User: The target is a bacterial acyl carrier protein, and the starting design is a 73-residue minibinder.

Target: MSNREKYDTVFMETFGIGSEDLNADLQYQSIRAWDSVGHMALVAALEETFDIMLEMDDVVDFGSYETGFDTLKKYGVTF

Starting design: SRRDQIFKLAKLYADLLSRVQAGEAEPERTPEVDEALRADQSALSLLKAFVERSLGPERPLFEREVRKLMAQQ

How does the binder sit on the target?

Model: It uses two helices. Along helix 1, binder Arg2, Lys8 and Arg19 form salt bridges with target Asp57, Asp61 and Asp35, respectively. Binder Gln5 and Leu9 rest against target Val60, while binder Leu12 and Leu16 cover target Ser36. From helix 2, binder Ala43, Leu46, Leu47 and Phe50 surround target Met40, and binder Arg53 pairs with target Glu47.

All the structures and binding outcomes here are computed, not measured.

User: What does p.Arg19Ala do to the binder?

Model: It gives a predicted loss against the parent sequence, the best design so far. Binder Arg19 pairs with target Asp35 and leans on target Val37, whereas alanine keeps no lasting contact. Binder Leu12 picks up target His39, but in this background that apparently does not make up for the missing arginine.

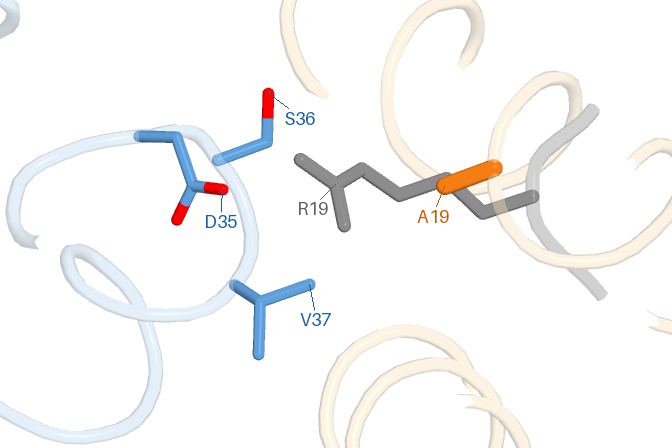
Binder p.Arg19Ala, with the old side chain in gray, the new one in orange, and target Asp35, Ser36 and Val37 in blue. Here and below, any dashes link polar atoms that lie close in one sampled model; a bond that most other predictions lack is treated as absent in the text.

User: How about p.Phe50Trp, in helix 2?

Model: This mutant comes out far behind in the prediction. Binder Phe50 sits among target Met40, Val43, Leu54 and Val59, a hydrophobic patch. Tryptophan keeps most of those neighbors and reaches target Glu47, but trades packing against Leu54 for a hydrogen bond to its backbone. The larger, partly polar ring probably fits the patch less well, which an added hydrogen bond need not offset.

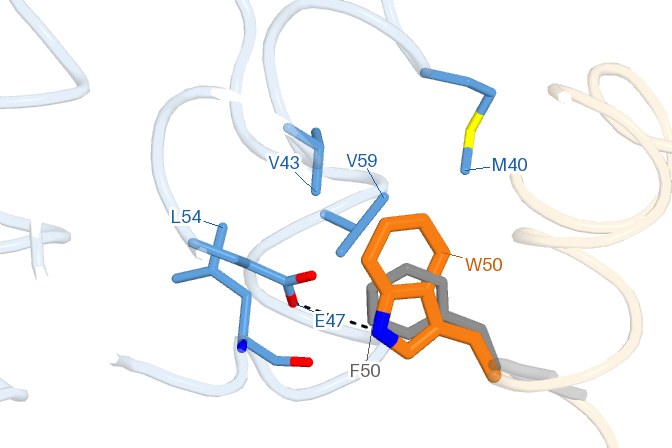
Binder p.Phe50Trp with target Met40, Val43, Glu47, Leu54 and Val59.

User: And p.Leu12Asn, in helix 1?

Model: The predicted loss is large. Binder Leu12 lies against target Ser36, but the mutant cannot be placed reliably on the target, so its contacts are unknown. Asparagine is more polar and less favorable in helices than leucine, so it may weaken both the packing and the helix.

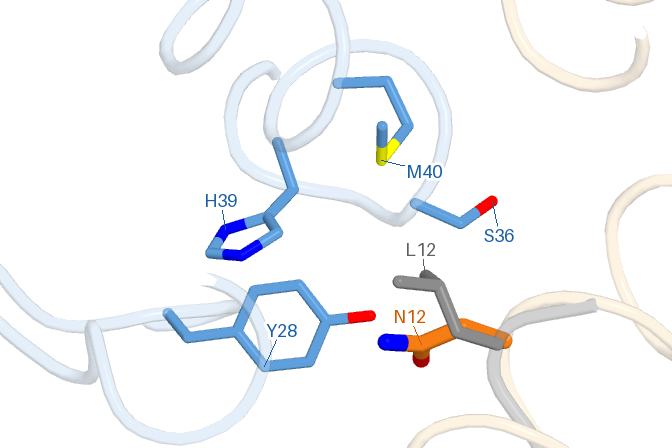
Binder p.Leu12Asn, overlaid on the parent's pose, with target Tyr28, Ser36, His39 and Met40.

User: What happens with p.Ala43Ile?

Model: It comes out behind in the prediction. Binder Ala43 tucks against target Val37 and Met40; isoleucine keeps Met40 but exchanges Val37 for target Ala41. Binder Leu16 also loses target Ser36, and binder Leu46 loses target Met40. This suggests that the branched side chain pushes its neighbors out of place.

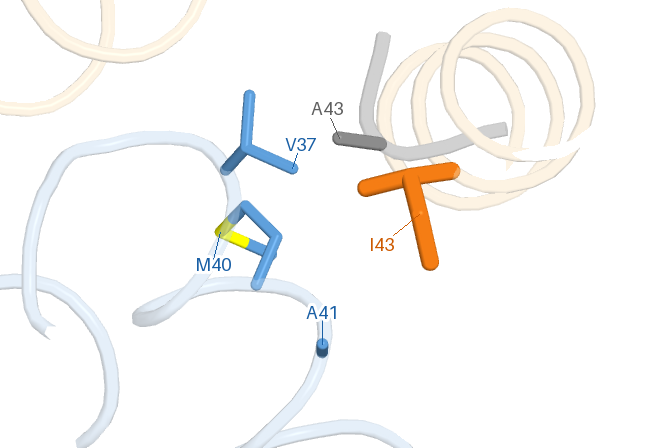
Binder p.Ala43Ile beside target Val37, Met40 and Ala41.

User: How does p.Pro31Glu fare?

Model: The prediction is essentially unchanged. Neither proline nor glutamate at this helix 2 position has a persistent contact with the target, which may be why such different residues are interchangeable. The starting design remains the parent sequence.

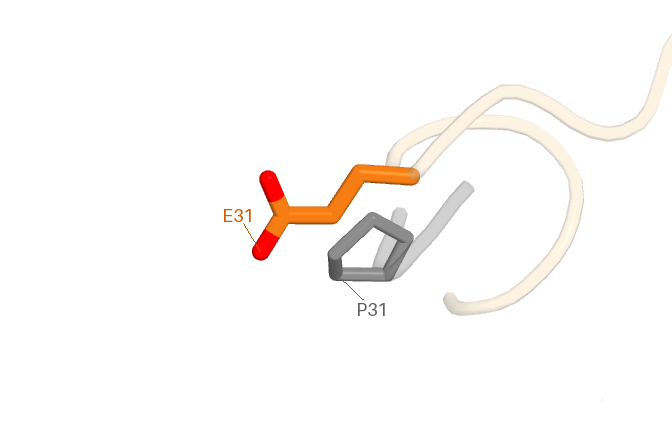
Binder p.Pro31Glu, with no target residue near enough to draw.

User: What about p.Leu16Val, in helix 1?

Model: It brings a large predicted gain and is carried into the parent sequence. Valine touches target Ser36 and Val37, just as leucine does, and binder Leu12 now meets target His39. The shorter side chain may let the helix settle more comfortably. However, the His39 contact also appears in mutants that fall behind, so the contacts alone do not explain the gain.

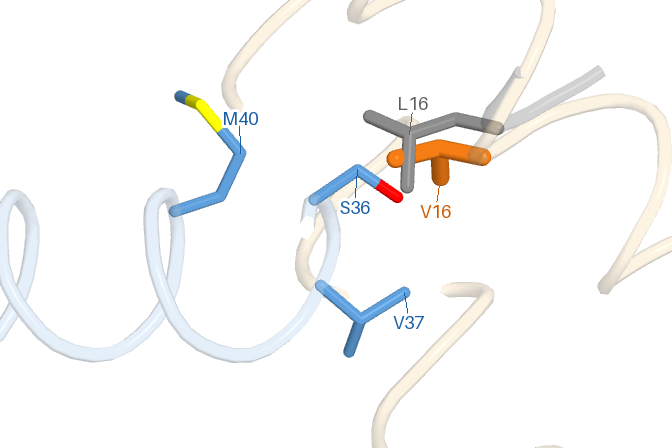
Binder p.Leu16Val with target Ser36, Val37 and Met40.

User: On that parent, what does p.Leu47Ile do?

Model: The result is a predicted loss. Both isomers contact target Met40 from helix 2, but binder Phe50 loses target Leu54 while binder Leu55 gains target Met56. Isoleucine branches closer to the backbone, which could shift how this helix lies on the hydrophobic patch.

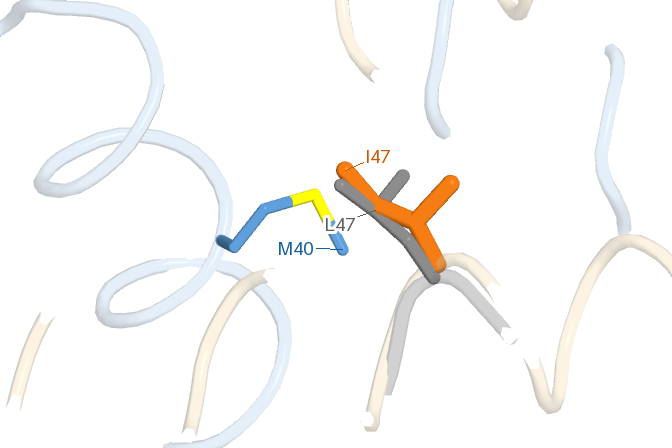
Binder p.Leu47Ile next to target Met40.

User: And p.Asp40Ala, in the same helix?

Model: This mutant comes out ahead in the prediction. Either residue only grazes target Val37, so new packing is no explanation. The target is acidic, with its Asp35 in the same region, and removing a negative charge plausibly eases repulsion. Alanine also favors helices. The parent sequence now carries p.Leu16Val/p.Asp40Ala.

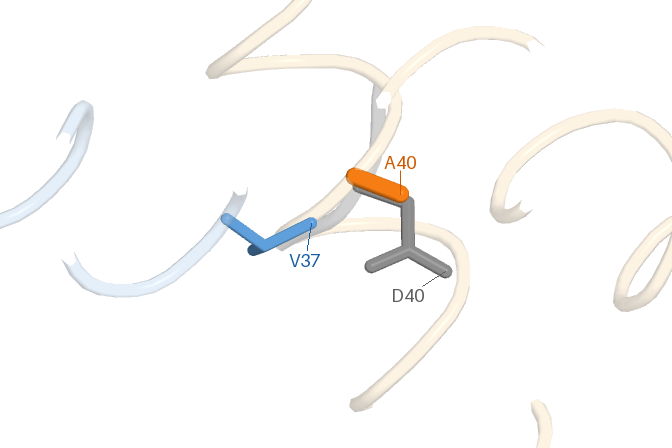
Binder p.Asp40Ala next to target Val37.

User: What does p.Arg19Ala do in this background?

Model: Here it comes out about level in the prediction. The salt bridge to target Asp35 disappears again, and alanine only brushes target Val37. Since the same mutation sets the starting design back, the updated interface seems to depend less on binder Arg19, though neither retained mutation can be singled out as the cause. The parent keeps arginine.

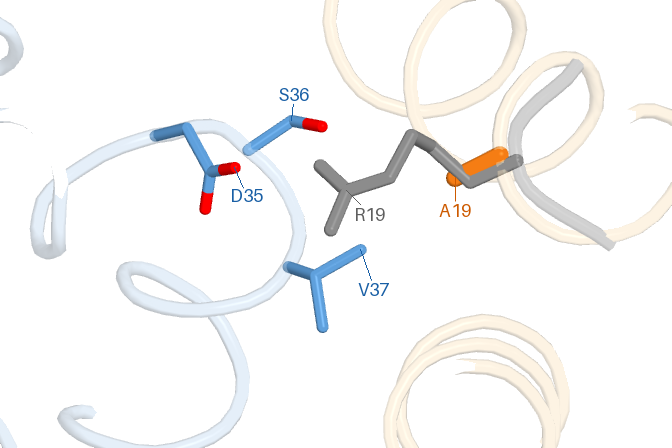
Binder p.Arg19Ala with target Asp35, Ser36 and Val37.

User: How does p.Asp34Ala compare?

Model: There is no clear predicted gain or loss, and it is not kept. Binder position 34, in helix 2, makes no stable target contact with either residue. Removing a negative charge therefore does not seem to help everywhere on the binder.

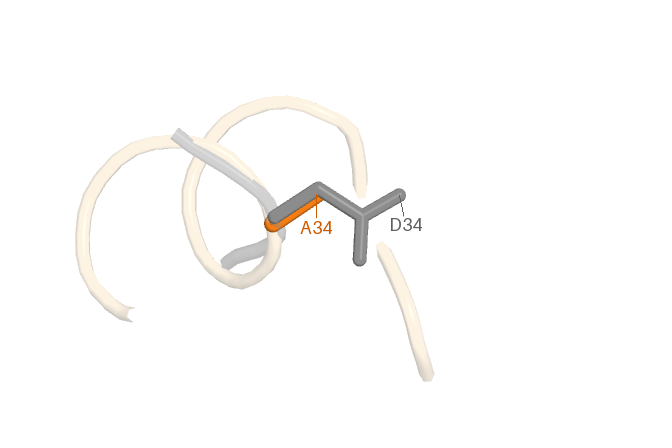
Binder p.Asp34Ala, with no target residue close enough to show.

User: What about p.Ala43Leu?

Model: Leucine comes out behind in the prediction. Like isoleucine, it contacts target Met40 and Ala41 and gives up alanine's contact with target Val37. Target Ser36 gains packing and a hydrogen bond from binder Asp15 but loses binder Val16. With both isomers losing ground, bulk is a likelier cause than the position of the branch.

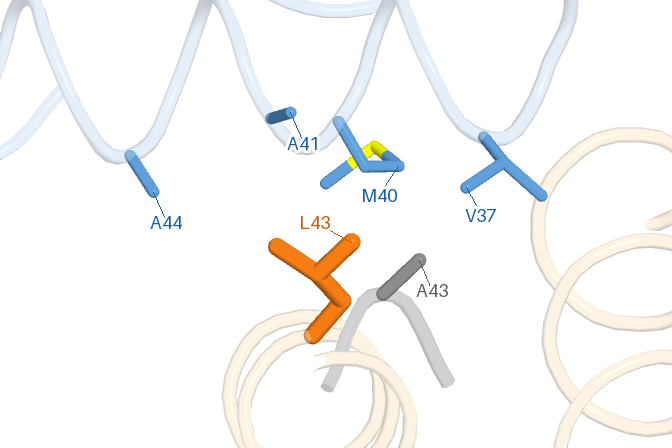
Binder p.Ala43Leu among target Val37, Met40, Ala41 and Ala44.

User: And p.Asp15Glu, in helix 1?

Model: It makes little difference to the prediction. In this parent, binder Asp15 only skims target Tyr28 and Ser36, and glutamate does likewise. The charge is the same and the extra length finds no new partner, so aspartate stays.

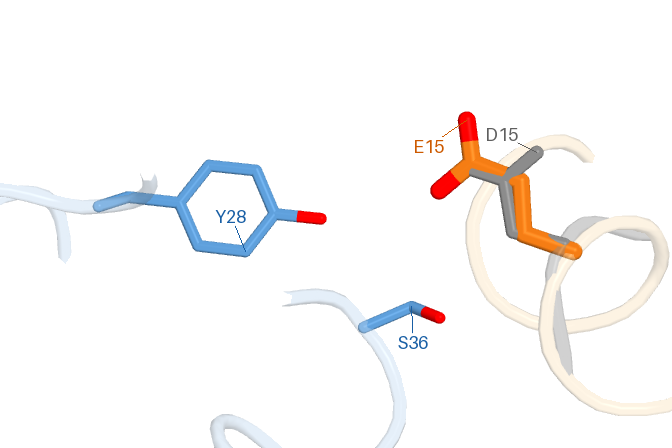
Binder p.Asp15Glu beside target Tyr28 and Ser36.

User: What is the outcome for p.Ala43Phe?

Model: It is a large predicted loss. The ring keeps alanine's contacts with target Val37 and Met40 and adds target Ala41. Around it, however, binder Val16, Leu46 and Phe50 lose target Val37, Ala44 and Met40, respectively. The biggest replacement at this position fares worst, consistent with a tight spot where extra volume wedges the surfaces apart.

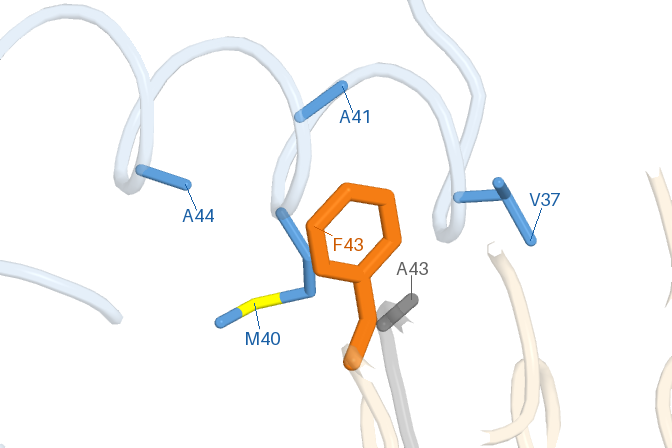
Binder p.Ala43Phe among target Val37, Met40, Ala41 and Ala44.

User: How does p.Ala40Lys fare?

Model: It roughly ties with the parent sequence in the prediction, and alanine stays. Lysine rests more fully on target Val37, and binder Arg19 adds packing with target Asp35 and a hydrogen bond to target Ser36. Meanwhile, binder Arg2 loses its salt bridge to target Asp57, and binder Gln5 and Phe50 lose target Val60 and Glu55, respectively. Since lysine and alanine do about equally well, the earlier gain probably reflects removing aspartate more than making room.

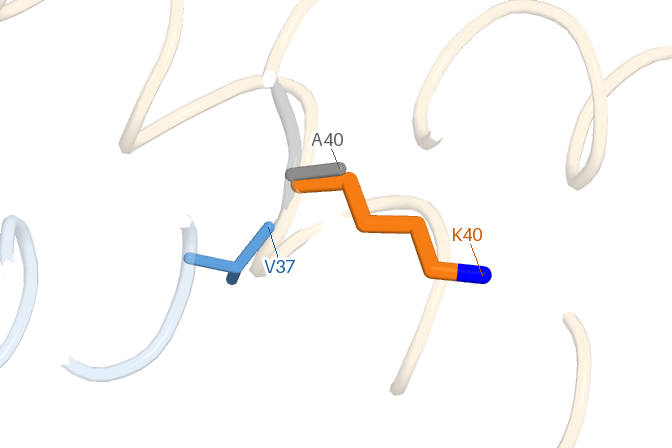
Binder p.Ala40Lys next to target Val37.

User: What does p.Lys8Thr do?

Model: Predicted binding holds about steady, and the mutation is not kept. Threonine preserves this helix 1 position's contact with target Val60 but drops the salt bridge to target Asp61, while binder Leu12 gains target Tyr28. Either that contact compensates or the salt bridge contributes little, as is common for charges exposed to water.

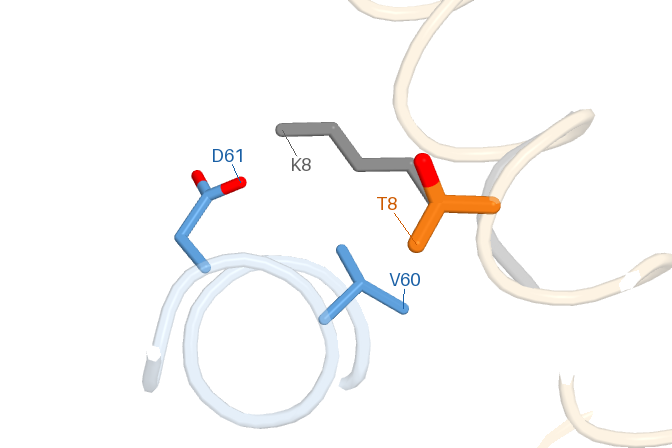
Binder p.Lys8Thr with target Val60 and Asp61.

User: And p.Arg19Met?

Model: This mutant is neither ahead nor behind in the prediction. Methionine lies against target Val37 as arginine does, but cannot form the salt bridge with target Asp35. As with alanine on this parent, the charge pair appears dispensable. The parent sequence is unchanged.

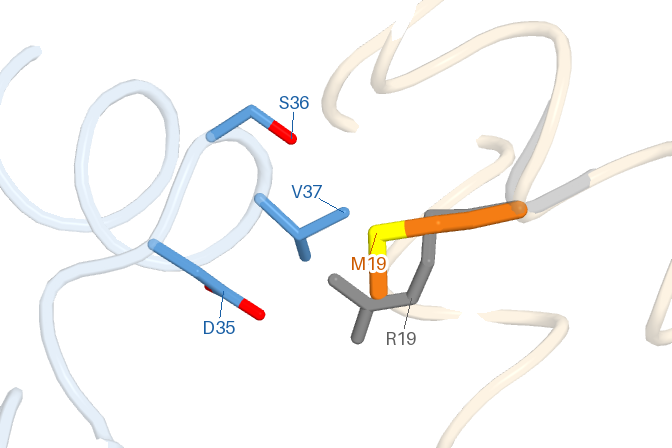
Binder p.Arg19Met with target Asp35, Ser36 and Val37.

User: What about p.Ala39Ile, in helix 2?

Model: It comes out far behind in the prediction. Binder Ala39 scarcely reaches target Val37, whereas isoleucine packs against it. Farther away, binder Arg2 loses its salt bridge to target Asp57, binder Phe50 loses target Leu54, and binder Arg2 and Leu55 gain target Met56. Such distant changes suggest that the added bulk tilts the binder.

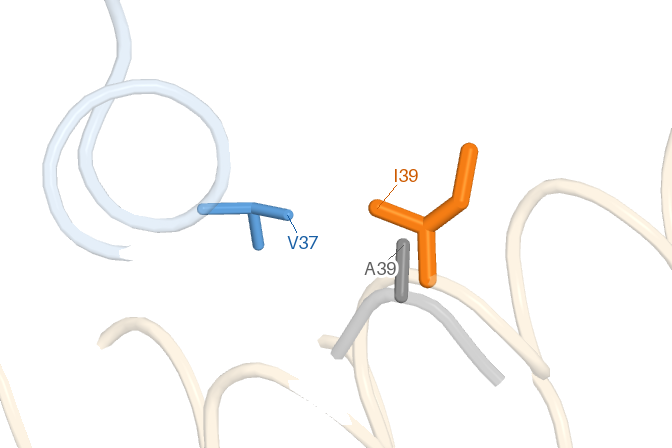
Binder p.Ala39Ile next to target Val37.

User: Which design ranks best overall?

Model: The p.Leu16Val/p.Asp40Ala mutant does. It comes out far ahead of the starting design in the prediction, and its interface is modelled with confidence.

Its sequence: SRRDQIFKLAKLYADVLSRVQAGEAEPERTPEVDEALRAAQSALSLLKAFVERSLGPERPLFEREVRKLMAQQ

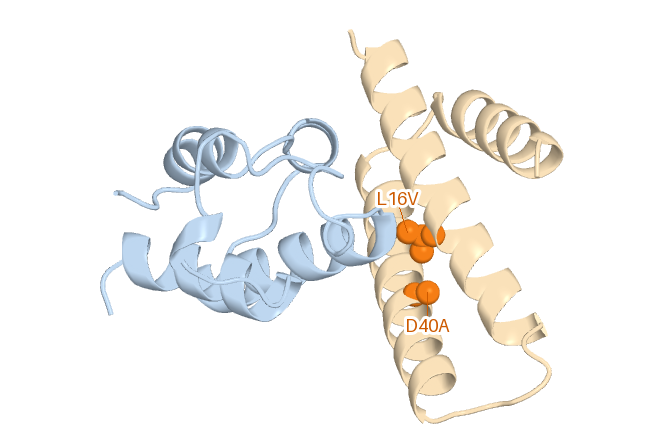
The whole complex, with the target in pale blue, the binder in pale orange, and binder Val16 and Ala40 as orange spheres.

User: So what does this target want from a binder?

Model: The predictions favor a closely fitted hydrophobic face. On binder helix 2, that means phenylalanine at 50 in the patch around target Met40, Val43 and Val59, with leucine at 47 beside target Met40. Binder Leu46 shares that surface, though no mutant tests it. On binder helix 1, they favor leucine at 12 against target Ser36 and His39, and a compact valine at 16 against target Ser36 and Val37.

Near target Val37, the predictions favor alanine at binder positions 39 and 43, and alanine or lysine over aspartate at 40. The salt bridges from binder Lys8 and Arg19 can each go at little predicted cost in the best design, although Arg19 matters in the starting one. The binder changes to avoid are extra bulk at 39 or 43, tryptophan at 50, isoleucine at 47 and polar asparagine at 12.